Nanobody variants against bacterial homoserine kinase

Target, bacterial homoserine kinase: MLFLGERAGLIDFYFACTDAYAYDLAICLNAWCFEPDGSYNITKGAGMVAAYREHRALSAAEIAALPTLARGAALRFALTRLVDWLNVPPGALVRPKDPAEYIAKLRFHQRIAGPHELGVAA

Starting nanobody, numbered sequentially rather than by an antibody scheme: EVQLVESGGGVVQPGGSLRLSCAASGFTSDLYLESWVRQAPGKGPEWVSWIVRKLGLIFYADSVKGRFTISRDNSKNTLYLQMNSLRPEDTALYYCATDDLEGDRVLSSSQGTLVTVSS

Computed backbone of the complex, before any changes:
């Protein structure tokens, strides 16, 4: 677990240095475009990417990276929730968020063949 | 700690307008989902509109598209909901809420302001 802290720091540095806006879009796709049953809503995904493009261009490289960025974001969120879960104080009244939600999102992004399955039009 | 204070509710006739305000303080990052939520008597909460300021994203529930407008004054950290062409079914407790999307946490919600649309 000590190495997880160092690895999490390196992961944060990588995403902070490469493309903060495309990574932030991937965060929003994970947060908004999954239905309560865990399925991805491609119509919501297409709408979100289209709305993003009204304000900021997405390069071909950024489009190709979206599944990788979405996997990275989902992994980060799952790890953060797991750490919170393990550190719940005895007798706490607040339940931590479930890591399984973002593990499922991570697995979805690992299974898709490419950005078109997120709703990105070429 | 993020604090949200809403205002602007009241009683209005059908077809009328109201503007809700939500003053925020205590933000520590810049990737937030800021939203308006409403809850009609005897019903569950319903998302009305949301904005992600950093990305320029704005969305509306189908039931309010074309009638409601969400906006933000970044200098005052204030979220607005302009509600036009109000209908009796818009009657609800309206509150604002903020989630820190980067940190994966619900930050705050306001206590709510009542909007009543009646003839």
């Amino acid at each position: 677990m000590l190495f997880l802290g160092e690895r999490a720091g390196l992961i944060d540095f990588y995403f902070a240095c490469t493309d903060a806006y495309a990574y932030d879009l991937a965060i929003c796709l994970n947060a908004w475009c999954f239905e309560p049953d865990g399925s991805y809503n491609i119509t919501k995904g297409a709408g979100m990417v289209a709305a993003y493009r009204e304000h900021r261009a997405l390069s071909a490289a950024e489009i190709a990276a979206l599944p990788t960025l979405a996997r990275g974001a989902a992994l980060r969120f799952a790890l953060t929730r797991l750490v919170d879960w393990l550190n719940v104080p005895p007798g706490a009244l607040v339940r931590p968020k479930d890591p399984a939600e973002y593990i499922a999102k991570l697995r979805f992004h690992q299974r898709i063949a490419g950005p078109h399955e997120l709703g990105v039009a070429a | 700690e993020v604090q949200l204070v809403e205002s602007g509710g009241g009683v209005v006739q059908p077809g009328g307008s109201l503007r809700l305000s939500c003053a925020a303080s205590g933000f520590t990052s810049d990737l937030y989902l800021e939203s308006w939520v409403r809850q009609a008597p005897g019903k569950g909460p319903e998302w009305v509109s949301w904005i992600v300021r950093k990305l320029g994203l704005i969305f509306y529930a189908d039931s309010v598209k074309g009638r409601f407008t969400i906006s933000r004054d970044n200098s005052k950290n204030t979220l607005y909901l302009q509600m036009n062409s109000l209908r009796p079914e818009d009657t609800a407790l309206y509150y604002c809420a903020t989630d820190d999307l980067e940190g994966d946490r619900v930050l705050s919600s306001s206590q709510g302001t009542l909007v009543t649309v009646s003839s």

All structures and changes in binding described here are computed predictions, not laboratory measurements.

1. What does D104M do to the starting nanobody? It is predicted to impair binding. The binder's D104 forms salt bridges with the target's R81 and K97, makes a backbone hydrogen bond to K97 and rests against F77. Methionine cannot pair with those positive charges, a likely cause, though the mutant's placement is too uncertain to show new contacts.

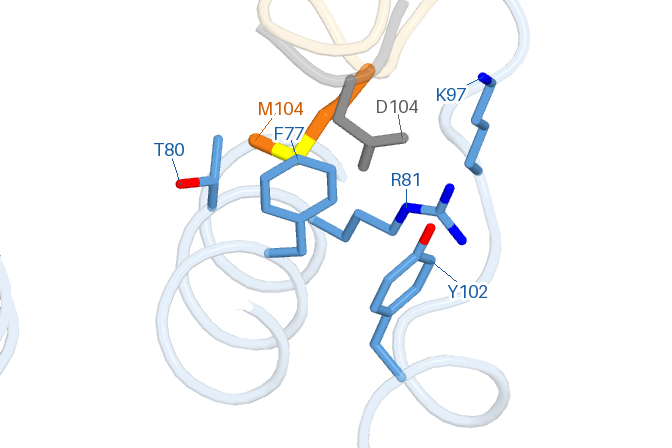
D104M, with the old side chain in gray, the new one in orange and the target's F77, T80, R81, K97 and Y102 in blue. Here and below, any dashes link polar atoms that lie close in one sampled model; the text goes by what most predictions agree on, which may be fewer bonds.

2. How does the starting design respond to W50F/D104W? The predicted effect is negative, and the mutant cannot be positioned reliably. The binder's W50 had touched the target's W32 and M48, while tryptophan at 104 removes the acid facing the target's R81 and K97. The lost charge may matter, but the mutations cannot be judged separately.

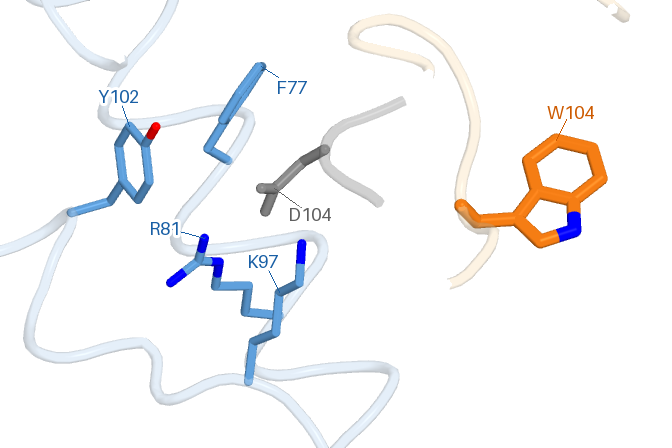
D104W laid onto the earlier design's pose, near the target's F77, R81 and K97.

3. What about W50I alone? It brings a large predicted gain and becomes the best design so far. Isoleucine keeps contact with the target's W32 and gives up M48, while the binder's L101 now meets the target's I27 and C28. A smaller hydrophobic side chain may let the nanobody settle better against this helix.

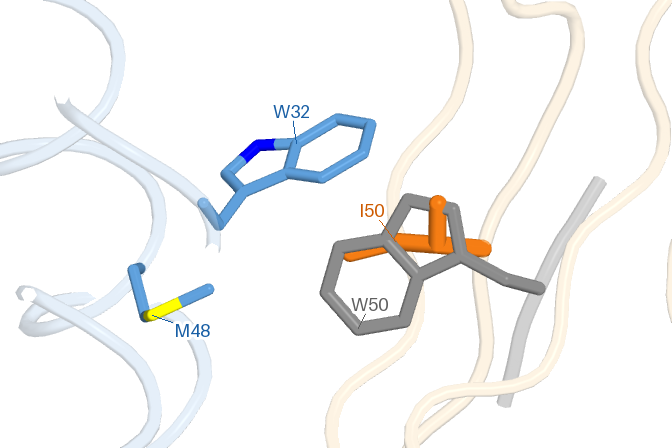
W50I beside the target's W32 and M48.

4. With I50 in place, what does D104Y do? This mutant is expected to be a weaker binder, so D104 stays. Tyrosine keeps the backbone hydrogen bond to the target's K97, lies against T80 and D84, and hydrogen bonds to D84. These contacts apparently do not make up for the lost salt bridges to the target's R81 and K97.

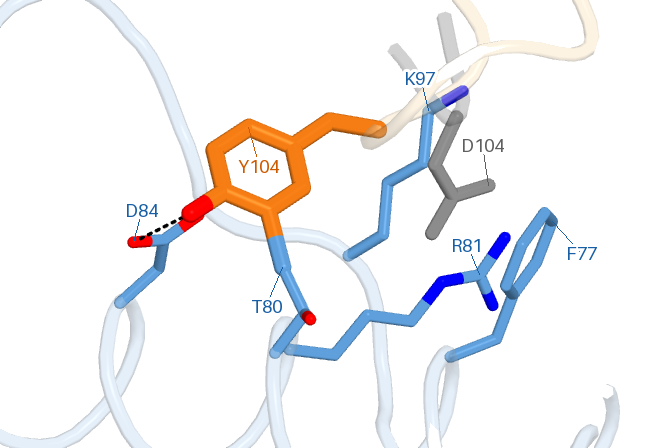
D104Y among the target's F77, T80, R81, D84 and K97.

5. How does I50T/I58L fare? It gives a large predicted loss and is set aside. T50 still touches the target's W32, while binder position 58 loses its faint contact with the target's A51. The nanobody shifts, and its L33, L55 and F59 leave the target's W32, L25 and G47, respectively. Polar threonine may suit this hydrophobic patch poorly, but either mutation could be responsible.

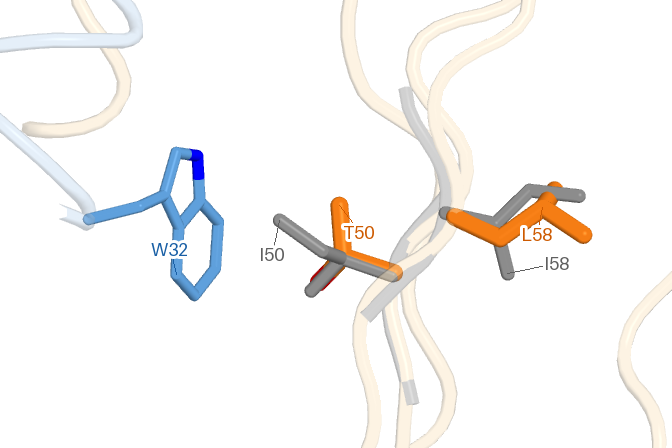
I50T/I58L and the target's W32, with the old binder laid onto the new pose.

6. What follows from the charge reversal E102R? It is predicted to improve binding and is carried forward with I50. Glutamate only grazed the target's R76, whereas arginine makes a backbone hydrogen bond to it and a salt bridge with the target's D24. This pairing seems to outweigh changes at the binder's D104, which loses its contact with the target's F77 and its salt bridge to K97, and comes near the like-charged D84.

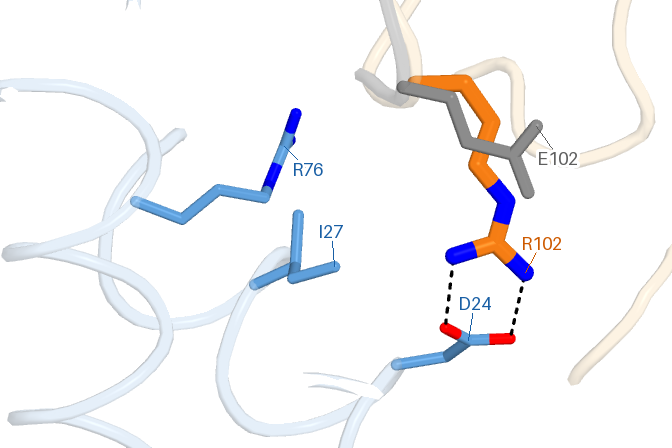
E102R near the target's D24, I27 and R76.

7. What is the effect of V106L? Predicted binding is about the same, and V106 is retained. Either side chain only brushes the target's K97. The binder's D104 regains its contact with the target's F77 and its salt bridge to K97, while the binder's R105 leaves the target's A31, with no evident net benefit.

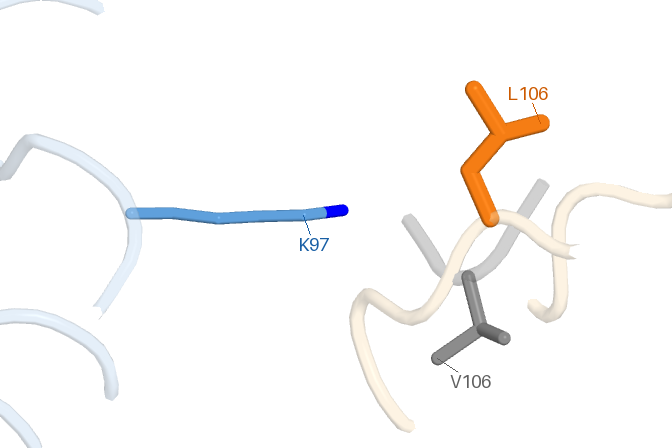
V106L beside the target's K97.

8. Where does I50W/D104G lead? The predicted effect is strongly negative, and neither mutation is kept. Bulk returns where I50 met the target's W32, and glycine removes the acid paired with the target's R81. Both changes plausibly hurt, given mutants 1, 3 and 4, but no dependable model of the complex shows how.

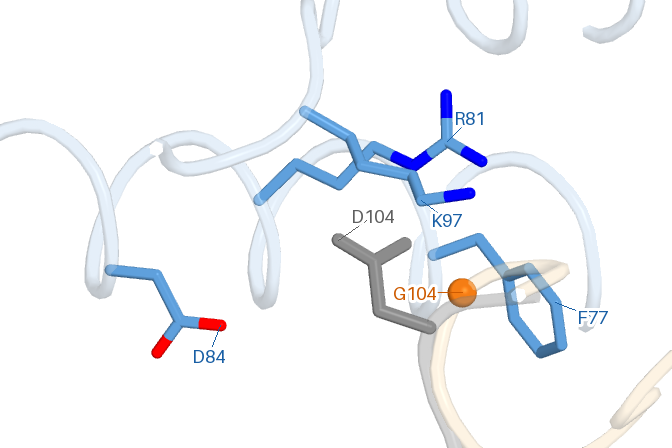
D104G with the target's F77, R81, D84 and K97.

9. What happens with F59V/L101W? The mutant is expected to be a much weaker binder and is dropped. F59 lay against the target's W32, M48 and A51, but valine scarcely reaches M48 and A51. L101 met the target's I27, C28 and A31, whereas tryptophan meets D24 and I27. The nanobody moves, and its L31 leaves the target's D24 and I27. Too little bulk at 59, too much at 101, or both could explain this.

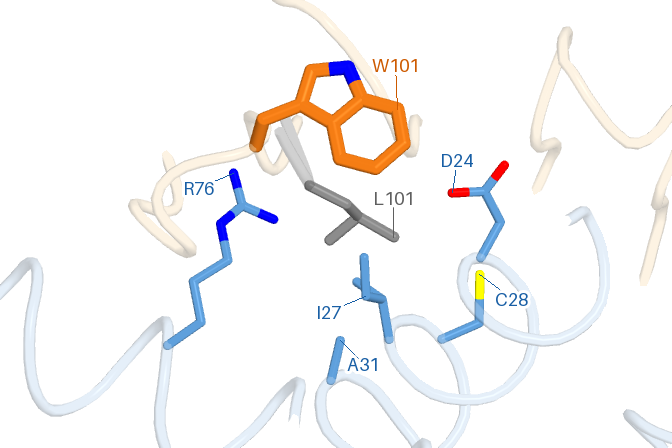
L101W among the target's D24, I27, C28, A31 and R76.

10. And L101D/D104N? A large predicted loss leaves the best design so far unchanged. Aspartate puts a charge where leucine touched the target's nonpolar I27, C28 and A31, and asparagine cannot form a salt bridge with the target's R81. Either could be costly, though the mutant's binding position is unresolved.

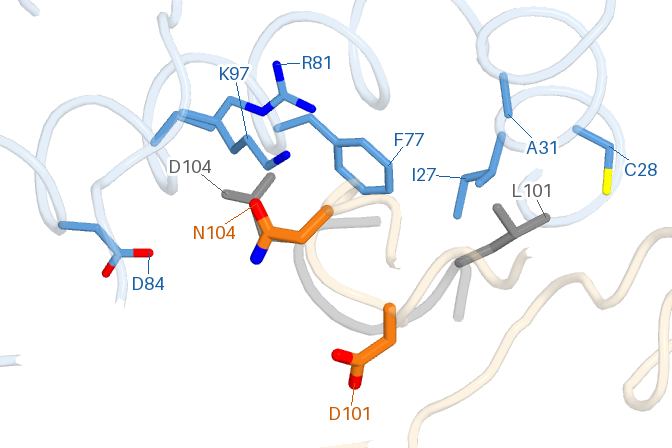
L101D/D104N with the target's I27, C28, A31, F77, R81, D84 and K97.

11. How does I50M compare? The predicted effect is neutral, so I50 remains. Methionine touches the target's W32 as isoleucine does, and the binder's L57 gains contact with the target's C28. The site appears to accept either a branched or a straight hydrophobic side chain of moderate size.

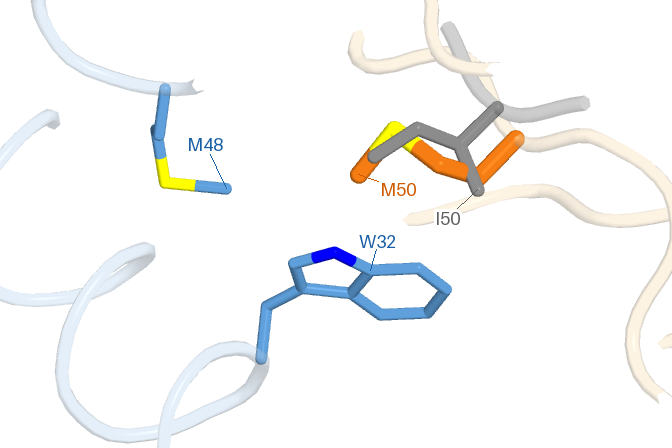
I50M beside the target's W32 and M48.

12. What does L33F change? It is predicted to impair binding greatly and is not kept. Leucine sat against the target's W32, but phenylalanine contacts I27 instead. The nanobody is repositioned, with its L31 losing the target's D24 and I27 and its V52 losing the target's C28. The ring probably does not fit the space that leucine filled.

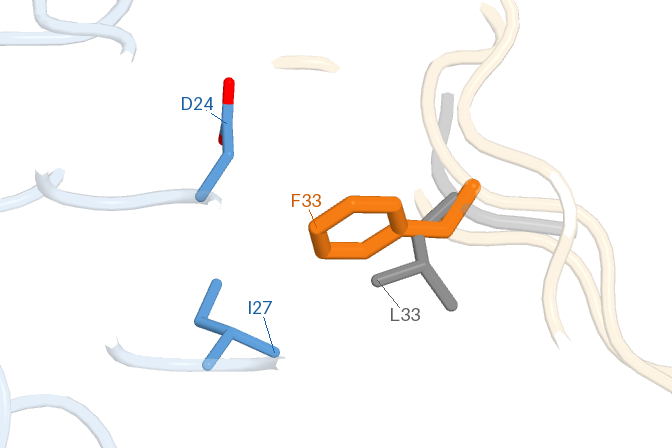
L33F near the target's D24 and I27, with the old binder laid onto the new pose.

13. What comes of R53E/G103T? The predicted effect is positive, and both join I50 and R102 in the best design so far. Position 53 has no stable target contact before or after, and T103 lacks even glycine's light touch on the target's R76 and F77. The binder's D104 recovers its contact with the target's F77 and its salt bridge to K97. That also happens in mutant 7 without a gain, so the contacts do not explain this result.

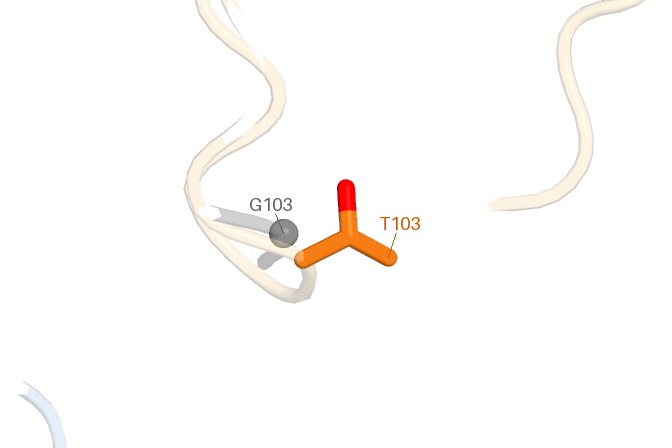
G103T, with no target residue close enough to be drawn.

14. How does this design take L31W? The result is a large predicted loss, so L31 stays. Leucine touched the target's D24 and I27, while tryptophan touches Y21 and D24. The binder's K54 loses its salt bridge to the target's D24, and the binder's V52 and L55 part from the target's C28 and L25, respectively. The bulky ring may crowd these neighbors out of place.

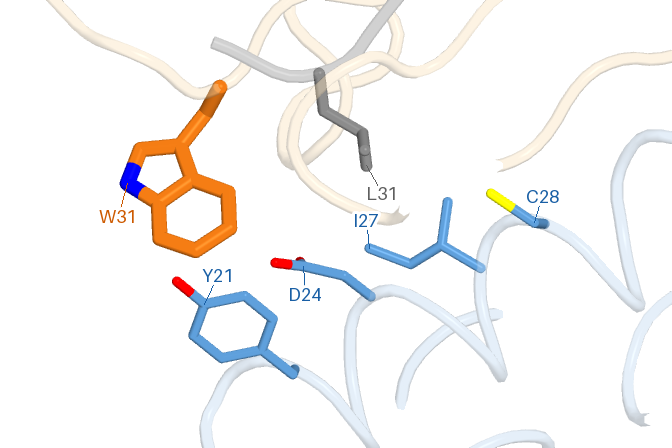
L31W among the target's Y21, D24, I27 and C28.

15. What does D104S/V106F bring? It is expected to be a weaker binder and is not adopted. Serine keeps contact with the target's F77 and hydrogen bonds to R81, but loses the salt bridges to R81 and K97. F106 reaches the target's V94, whereas valine only skimmed K97, and the binder's D99 now pairs with the target's K97. The missing charge at 104 fits the earlier losses, though F106 may contribute.

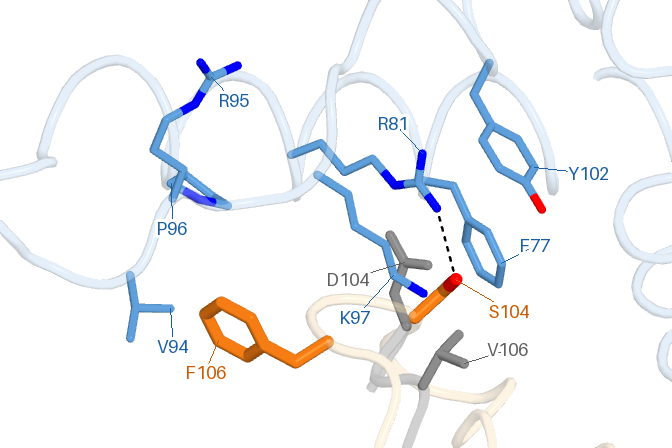
D104S/V106F near the target's F77, R81, V94 and K97.

The best design overall is mutant 13, which carries W50I/R53E/E102R/G103T and is expected to be a much stronger binder than the start, with a confidently modelled interface.

Its sequence: EVQLVESGGGVVQPGGSLRLSCAASGFTSDLYLESWVRQAPGKGPEWVSIIVEKLGLIFYADSVKGRFTISRDNSKNTLYLQMNSLRPEDTALYYCATDDLRTDRVLSSSQGTLVTVSS

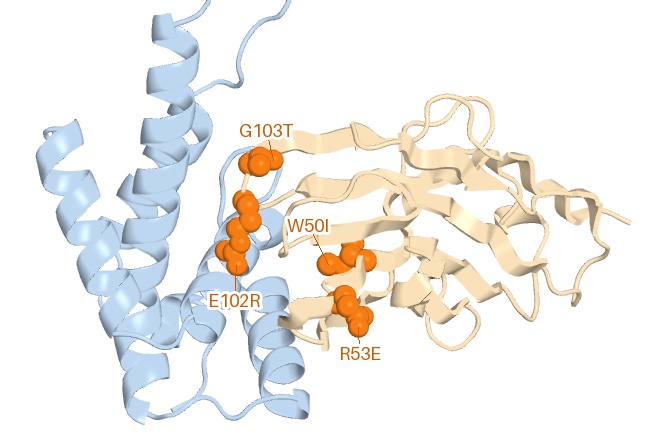
The whole final complex, with the target in pale blue, the binder in pale orange and side chains that differ from the start as orange spheres.

Against this target, the predictions favor a hydrophobic face laid on its helices. The binder's L33, W47 and I50 gather at the target's W32, and the binder's L31, V52 and L101 cover the target's I27, C28 and A31. The binder's L55, L57 and F59 extend this face over the target's Y21, L25, M48, A51 and Y52. Medium aliphatic side chains do best among those tried: isoleucine or methionine at binder position 50, and leucine at 31 and 33. Keeping F59 and L101 also looks sensible, though they were changed only in double mutants.

The predictions also favor matched charges, with the binder's K54 and R102 facing the target's D24, and its D104 facing the target's R81 and K97. The binder's E53 and T103 help as a pair, for unclear reasons. The changes to avoid are tryptophan at binder position 31 or 50, phenylalanine at 33, and replacing the aspartate at 104, since every mutant lacking it is predicted to bind more weakly.